Mutating a minibinder against a RelE/ParE family toxin

The starting design is a 75-residue minibinder that lays two helices against its target, a type II toxin-antitoxin system RelE/ParE family toxin.

Target: MKFQLVFSEESLAQLTALDNNTAKRIMDRLDRAASNPPHFFERLAGREESKLRIGDYRVVVRALSGEKKIFVMSLGHRKNIYKKLK

Starting design: MTRRDYEKIDFHIELALFVLERGKTRTMRRALKRILRRKIERAERLARTESDREAVEAFRRASEAVLAEMDRALA

Here is the predicted structure of the unmutated complex.
């Protein structure tokens, strides 16, 4: 069972702005998470969003289990990522 | 164009292929088109040599091919 990955325009732009190796690590981790979503995602308290941790980086997603889609909303360094959610 | 610029072009193609393989939706197609267009335009502005321009043209054609394949999958 594999979820589709759907990237927002913002998240694609963020990937292209990262160092290529970092972006590739994030892409690889998202691909593995799409095959096993419950294992990789930690739900954000009091929110519909979940996160995926990759080193110092975080990816904010919404998992749409009924549609088998993971919507990638944003990503960035852990110091900055949660400020944007508010 | 610098070595880093060439590496970025290669990465953008890799990203486009990653997206094509993993999530073929009209939302993704629209987002990918917008991102690739911006990156192609930037590469065109950076190109100075004939080799640079050839690389940018190859990037443009690869981008168009990915989008066309996505269109076929969504048909």
């Amino acid at each position: 069972m594999k979820f589709q990955l759907v990237f927002s325009e913002e998240s694609l732009a963020q990937l292209t702005a990262l160092d290529n190796n970092t972006a590739k690590r994030i892409m690889d981790r998202l691909d593995r998470a799409a095959s096993n979503p419950p294992h990789f995602f930690e739900r954000l308290a009091g929110r519909e969003e979940s996160k995926l941790r990759i080193g110092d980086y975080r990816v904010v997603v919404r998992a749409l289990s009924g549609e088998k889609k993971i919507f990638v909303m944003s990503l960035g360094h852990r110091k900055n990522i949660y400020k944007k959610l508010k | 164009m610098t070595r880093r610029d060439y590496e970025k072009i290669d990465f953008h193609i890799e990203l486009a292929l990653f997206v094509l393989e993993r999530g073929k939706t009209r939302t993704m197609r629209r987002a990918l088109k917008r991102i690739l267009r911006r990156k192609i335009e930037r590469a065109e502005r950076l190109a100075r040599t004939e080799s640079d321009r050839e690389a940018v043209e190859a990037f443009r054609r690869a981008s168009e091919a990915v989008l066309a394949e996505m269109d076929r999958a969504l048909a």

The binder's first helix runs from target Asn20 past Met27 to the strand carrying Leu5. Its second covers target Val6, Phe7 and the helix bearing Glu9, Leu12 and Thr16. Every structure and effect here comes from prediction, with nothing measured. Each variant is compared with the parent, the best design so far.

1. Problem: Leu15Ser+Arg34Lys: keep or toss? Solution: Toss; predicted binding worsens greatly, and no reliable pose emerges. In the parent, binder Leu15 packs against target Leu12 and Met27, while Arg34 forms a salt bridge with target Glu9. Serine probably leaves a hydrophobic gap, though either mutation could be responsible.

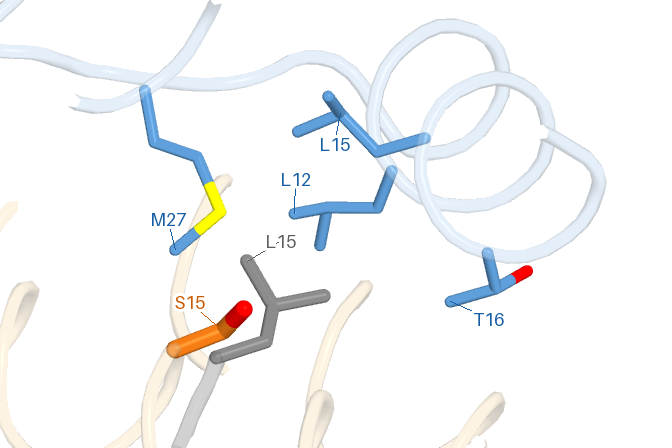
Leu15Ser on the parent's pose near target Leu12 and Met27, with the old side chain gray, the new orange and target residues blue. Throughout, dashed lines are the polar contacts of just the one model drawn; the discussion ignores those that don't recur across predictions.

2. Problem: Suppose we introduce Ala31Arg. What happens to binding? Solution: It is predicted to fall sharply. Alanine rests against target Glu9. Arginine instead hydrogen-bonds to the target's Phe7 backbone, while binder Arg34 and Ile35 lose packing on Glu9, and Ile35 on Ala13. The long side chain may crowd the second helix.

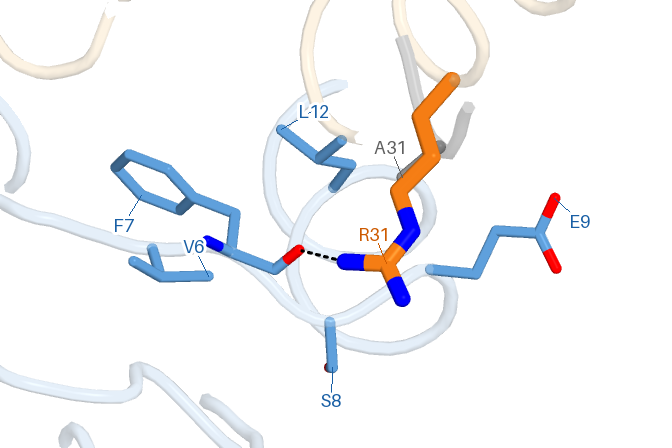
Ala31Arg with target Phe7, Ser8 and Glu9.

3. Problem: Will Phe11Gly+Arg34Ile bind worse? Solution: Yes, far worse in the model, which cannot place it confidently. Binder Phe11 spans target Asn20, Ala23, Lys24 and Met27, which glycine cannot cover, and isoleucine cannot form a salt bridge with target Glu9. The two effects cannot be separated.

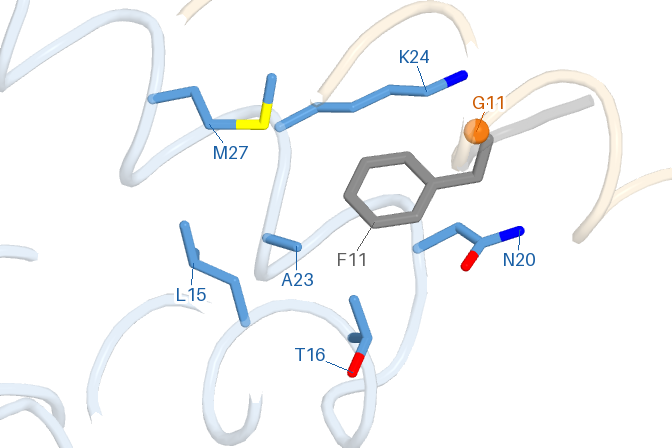
Phe11Gly on the parent's pose, with target Asn20, Ala23, Lys24 and Met27.

4. Problem: What happens if we go with Leu15Tyr? Solution: Predicted binding gets much weaker, with no dependable pose. The space against target Leu12 and Met27 presumably suits leucine better than a bulky ring with a polar tip.

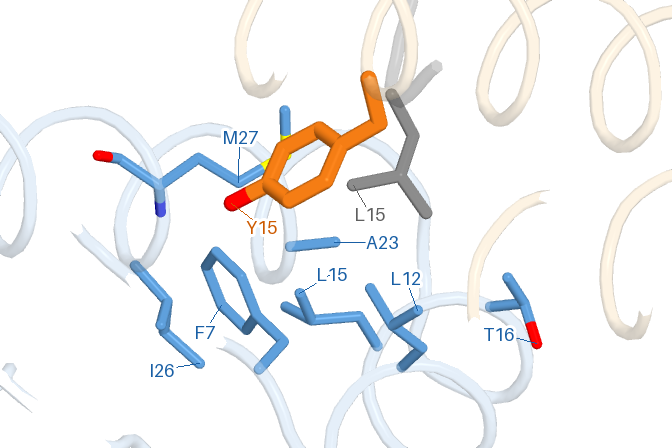
Leu15Tyr on the parent's pose, with target Phe7, Leu12 and Met27.

5. Problem: Arg22Lys+Ala31Gly: keep or toss? Solution: Toss; computed binding drops steeply. Lysine retains the salt bridge to target Asp31 and packing on Leu5, but the backbone hydrogen bond with Leu5 disappears. Glycine only grazes target Glu9 and Leu12, and may also loosen its helix. Either change could matter.

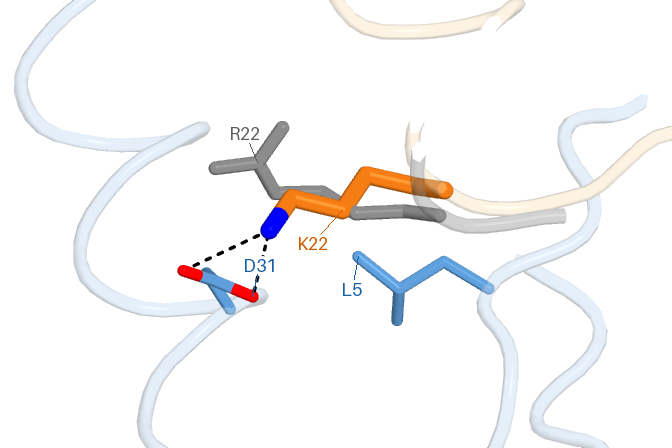
Arg22Lys with target Leu5 and Asp31.

6. Problem: Say we introduce Glu14Arg. How does binding respond? Solution: Predicted binding decreases greatly, and the pose becomes uncertain. Binder Glu14 packs against target Lys24 and forms a salt bridge with it, so reversing the charge likely turns attraction into repulsion.

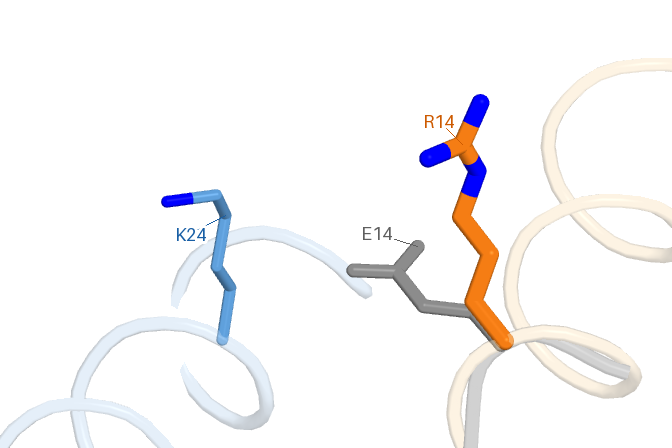
Glu14Arg with target Lys24.

7. Problem: Is Thr25Phe going to bind worse? Solution: Yes, much worse by prediction, with no trustworthy pose. Thr25, in the loop between these binder helices, only brushes target Gln4, Val6 and Lys69. Such light contacts do not explain the loss.

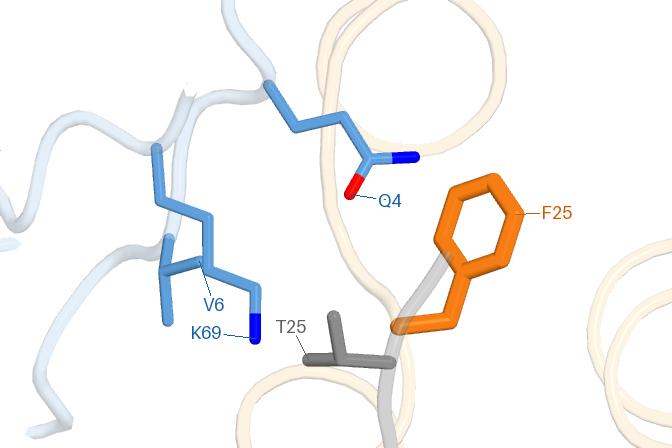
Thr25Phe with target Gln4, Val6 and Lys69.

8. Problem: What if we go with Arg22Tyr? Solution: Modelled binding gets weaker. Tyrosine keeps the backbone bond with target Leu5 and adds packing on Lys2 and Ala34, but a hydrogen bond replaces the salt bridge to Asp31. Binder Glu21 now pairs with target Lys2 yet sits near the like-charged Asp31, and binder Val19 and Ile35 lose some packing. The gains apparently fall short of the losses.

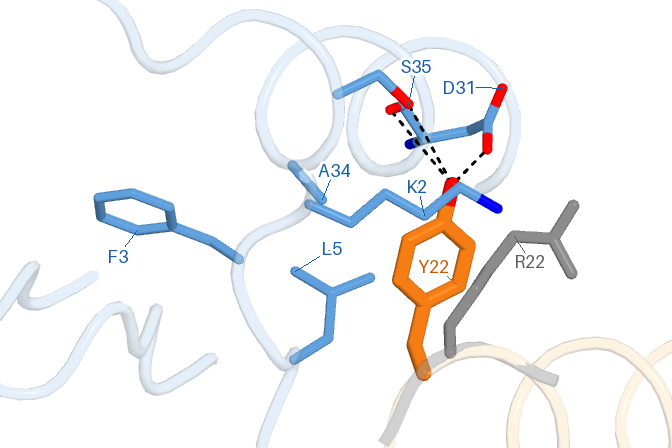
Arg22Tyr with target Lys2, Leu5, Asp31 and Ala34.

9. Problem: Arg22Glu: keep or toss? Solution: Toss; predicted binding is far poorer, and no convincing pose is found. Target Lys2 nearby might welcome an acid, but glutamate would also face Asp31. Taken with the tyrosine result, this suggests Asp31 sets the preferred charge.

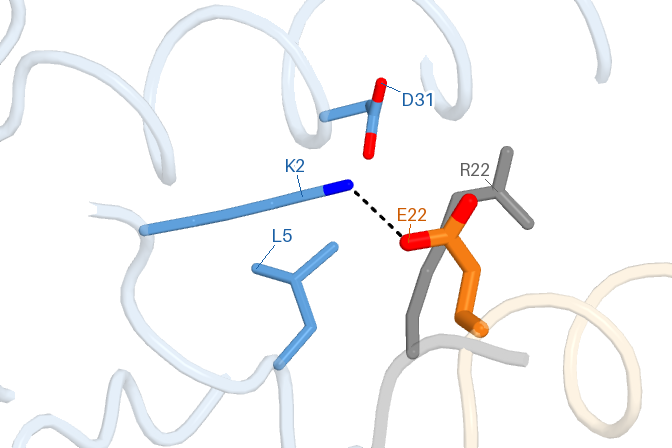
Arg22Glu with target Lys2, Leu5 and Asp31.

10. Problem: Suppose we introduce Lys24Arg+Ile35Phe. What happens to binding? Solution: Predicted binding increases, and this variant becomes the parent. Binder residue 24 goes from grazing target Gln4 to hydrogen-bonding it through its own backbone. Phe35 covers target Leu12 and Thr16, where isoleucine touched Glu9, Leu12 and Ala13. Binder Phe11 gains target Thr16 and binder Leu15 gains target Leu15, although Ala31 and Lys39 lose packing. The ring may fill this surface better, but the credit belongs to the pair.

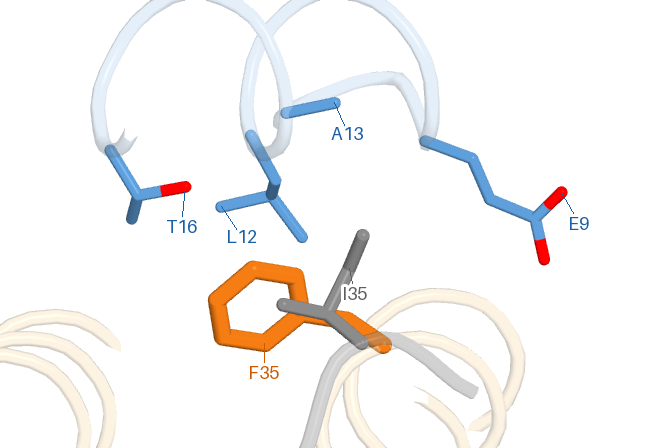
Ile35Phe with target Glu9, Leu12, Ala13 and Thr16.

11. Problem: Will Leu15Gln bind worse? Solution: Yes, far worse in the model, with no reliable pose. The binder's leucine now sits against target Leu12, Leu15 and Met27. Glutamine is similar in size, so burying its polar amide is the likely cost.

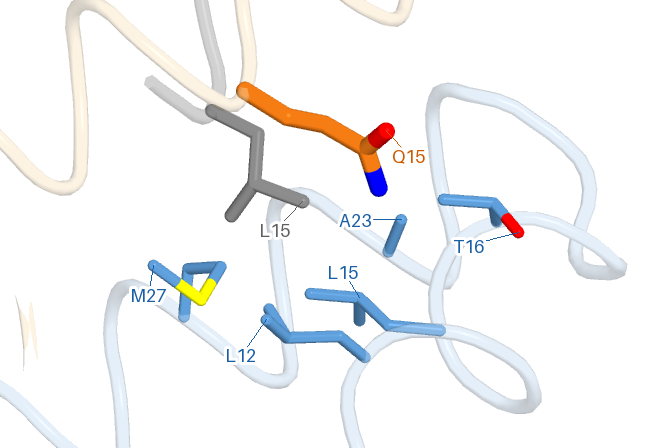
Leu15Gln with target Leu12, Leu15 and Met27.

12. Problem: What happens if we go with Leu32Arg? Solution: Computed binding weakens greatly, and the pose is left in doubt. Binder Leu32 makes no consistent target contact, so the contacts offer no explanation. It may support the binder's own fold.

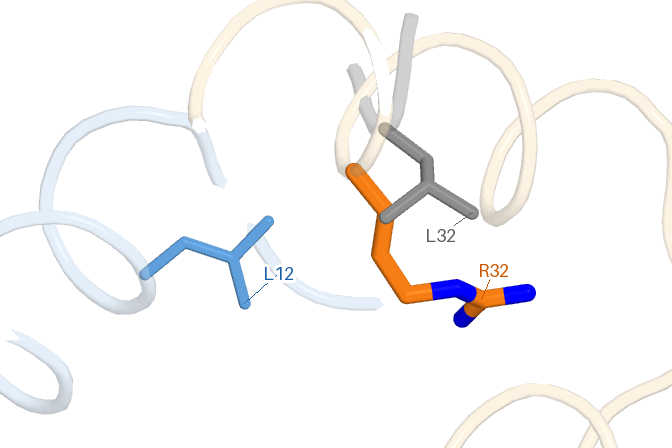
Leu32Arg with target Leu12.

13. Problem: Phe11Ile+Lys39Glu: keep or toss? Solution: Toss; predicted binding worsens greatly. Isoleucine retains target Asn20, Ala23, Lys24 and Met27 but misses Thr16, and Glu39 gives up lysine's light touch on Thr16. Binder Lys8, Val19 and Thr27 lose packing while Leu15, Phe35 and Arg38 gain some. Neither mutation can be singled out.

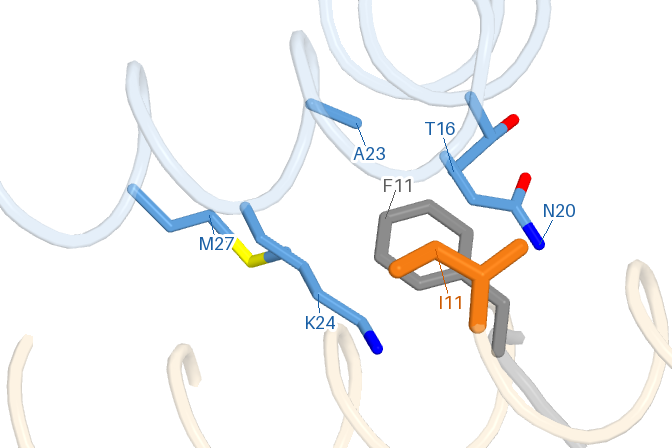
Phe11Ile with target Thr16, Asn20, Ala23, Lys24 and Met27.

14. Problem: Say we introduce Arg24Leu. How does binding respond? Solution: It is predicted to decrease sharply. The backbone bond to target Gln4 survives and binder Ala31 regains target Glu9, but binder Glu14, Leu15 and Arg22 each lose a packing contact. A hydrophobic residue in this loop may shift the first helix.

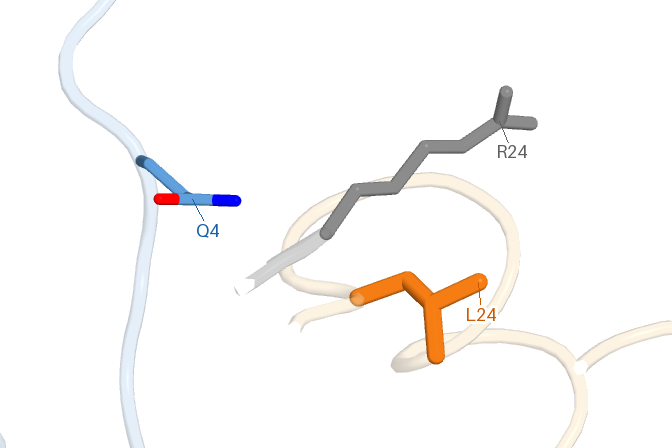
Arg24Leu with target Gln4.

15. Problem: Is Phe18Trp going to bind worse? Solution: No, it is predicted to bind better, and it becomes the parent. Tryptophan keeps phenylalanine's packing on target Leu5, Phe7 and Met27 while leaving Asp31. Binder Met28, Ala31 and Phe35 gain packing on target Leu12, Ser8 and Ala13 respectively, though Glu14 and Val19 lose some. The larger ring plausibly fits this hydrophobic patch more fully.

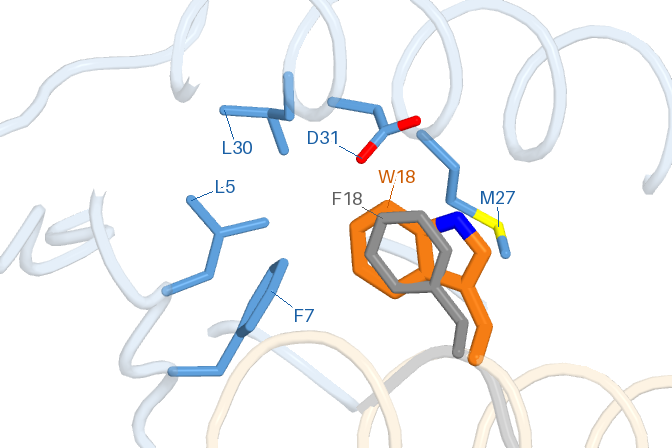
Phe18Trp with target Leu5, Phe7, Met27 and Asp31.

16. Problem: What if we go with Glu14Asp? Solution: Modelled binding gets weaker. The charge is unchanged, but the salt bridge to target Lys24 is gone. Aspartate, one carbon shorter, probably cannot reach.

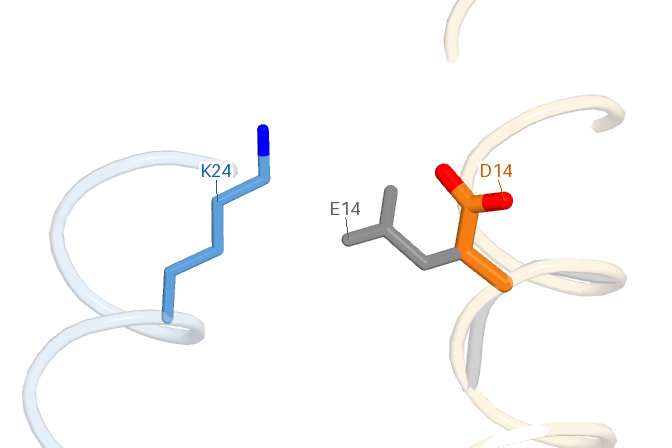
Glu14Asp with target Lys24.

17. Problem: Met28Lys+Leu32Trp: keep or toss? Solution: Toss; predicted binding falls steeply, with no dependable pose. Binder Met28 packs on target Val6, Phe7 and Leu12, a poor setting for a charge. Leu32 only skims target Leu12, and tryptophan may crowd that spot. Either could account for the result.

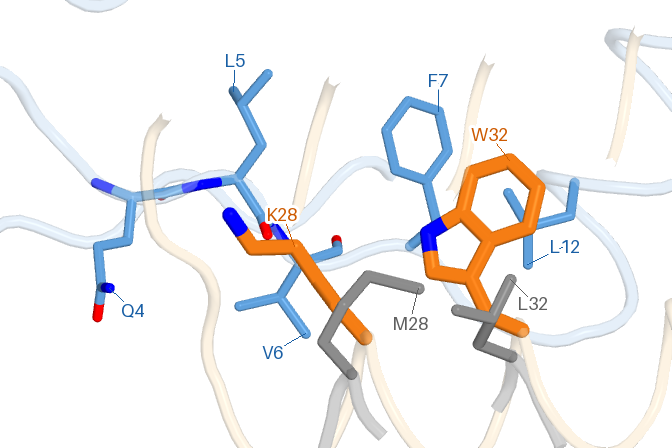
Met28Lys+Leu32Trp on the parent's pose, with target Val6, Phe7 and Leu12.

18. Problem: Suppose we introduce Gly23Ser. What happens to binding? Solution: Predicted binding stays about the same, so the parent stands. The binder's loop glycine lightly touches target Gln4 and Leu5, and serine adds a hydrogen bond to the Leu5 backbone. That bond may merely offset the cost of removing water from both partners.

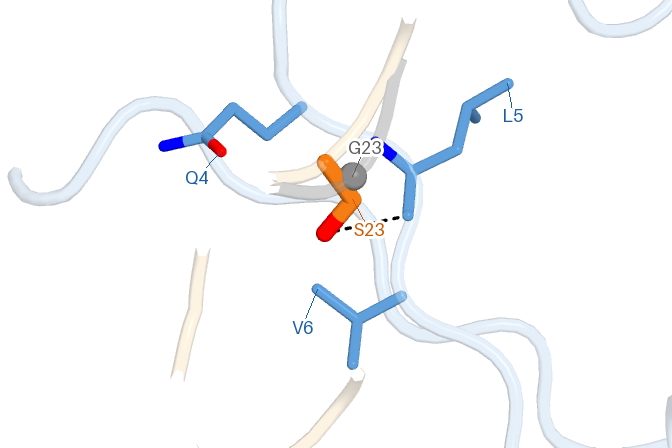
Gly23Ser with target Gln4, Leu5 and Val6.

The best design carries Phe18Trp+Lys24Arg+Ile35Phe. It is predicted to bind far better than the start, with a confidently modelled interface.

Final design: MTRRDYEKIDFHIELALWVLERGRTRTMRRALKRFLRRKIERAERLARTESDREAVEAFRRASEAVLAEMDRALA

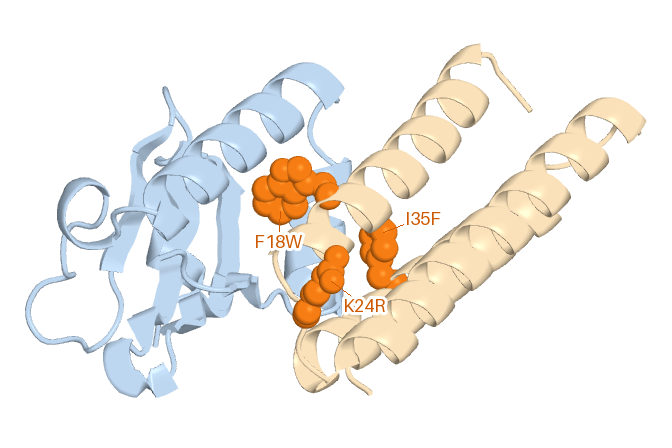
The final complex, with the target pale blue, the binder pale orange and the side chains changed from the start as orange spheres.

So what does this target want? The predictions favor a hydrophobic center: binder Leu15 against target Leu12, Leu15 and Met27, and Trp18 over target Leu5, Phe7 and Met27. Binder Phe11, Met28 and Phe35 extend that surface, although each was tested only alongside another mutation.

Around it, they favor an acid at binder position 14 long enough to reach target Lys24, and arginine at 22 to pair with target Asp31. Binder Arg22 and Arg24 also make backbone hydrogen bonds to the target's strand, while Lys8 bonds to target Asn20 and Arg38 pairs with target Glu9.

They disfavor polar or oversized side chains at binder position 15, charge reversal at 14 or 22, arginine in place of the small Ala31, and large hydrophobic residues at loop positions 24 and 25. They also favor keeping binder Leu32, even though it has little contact with the target.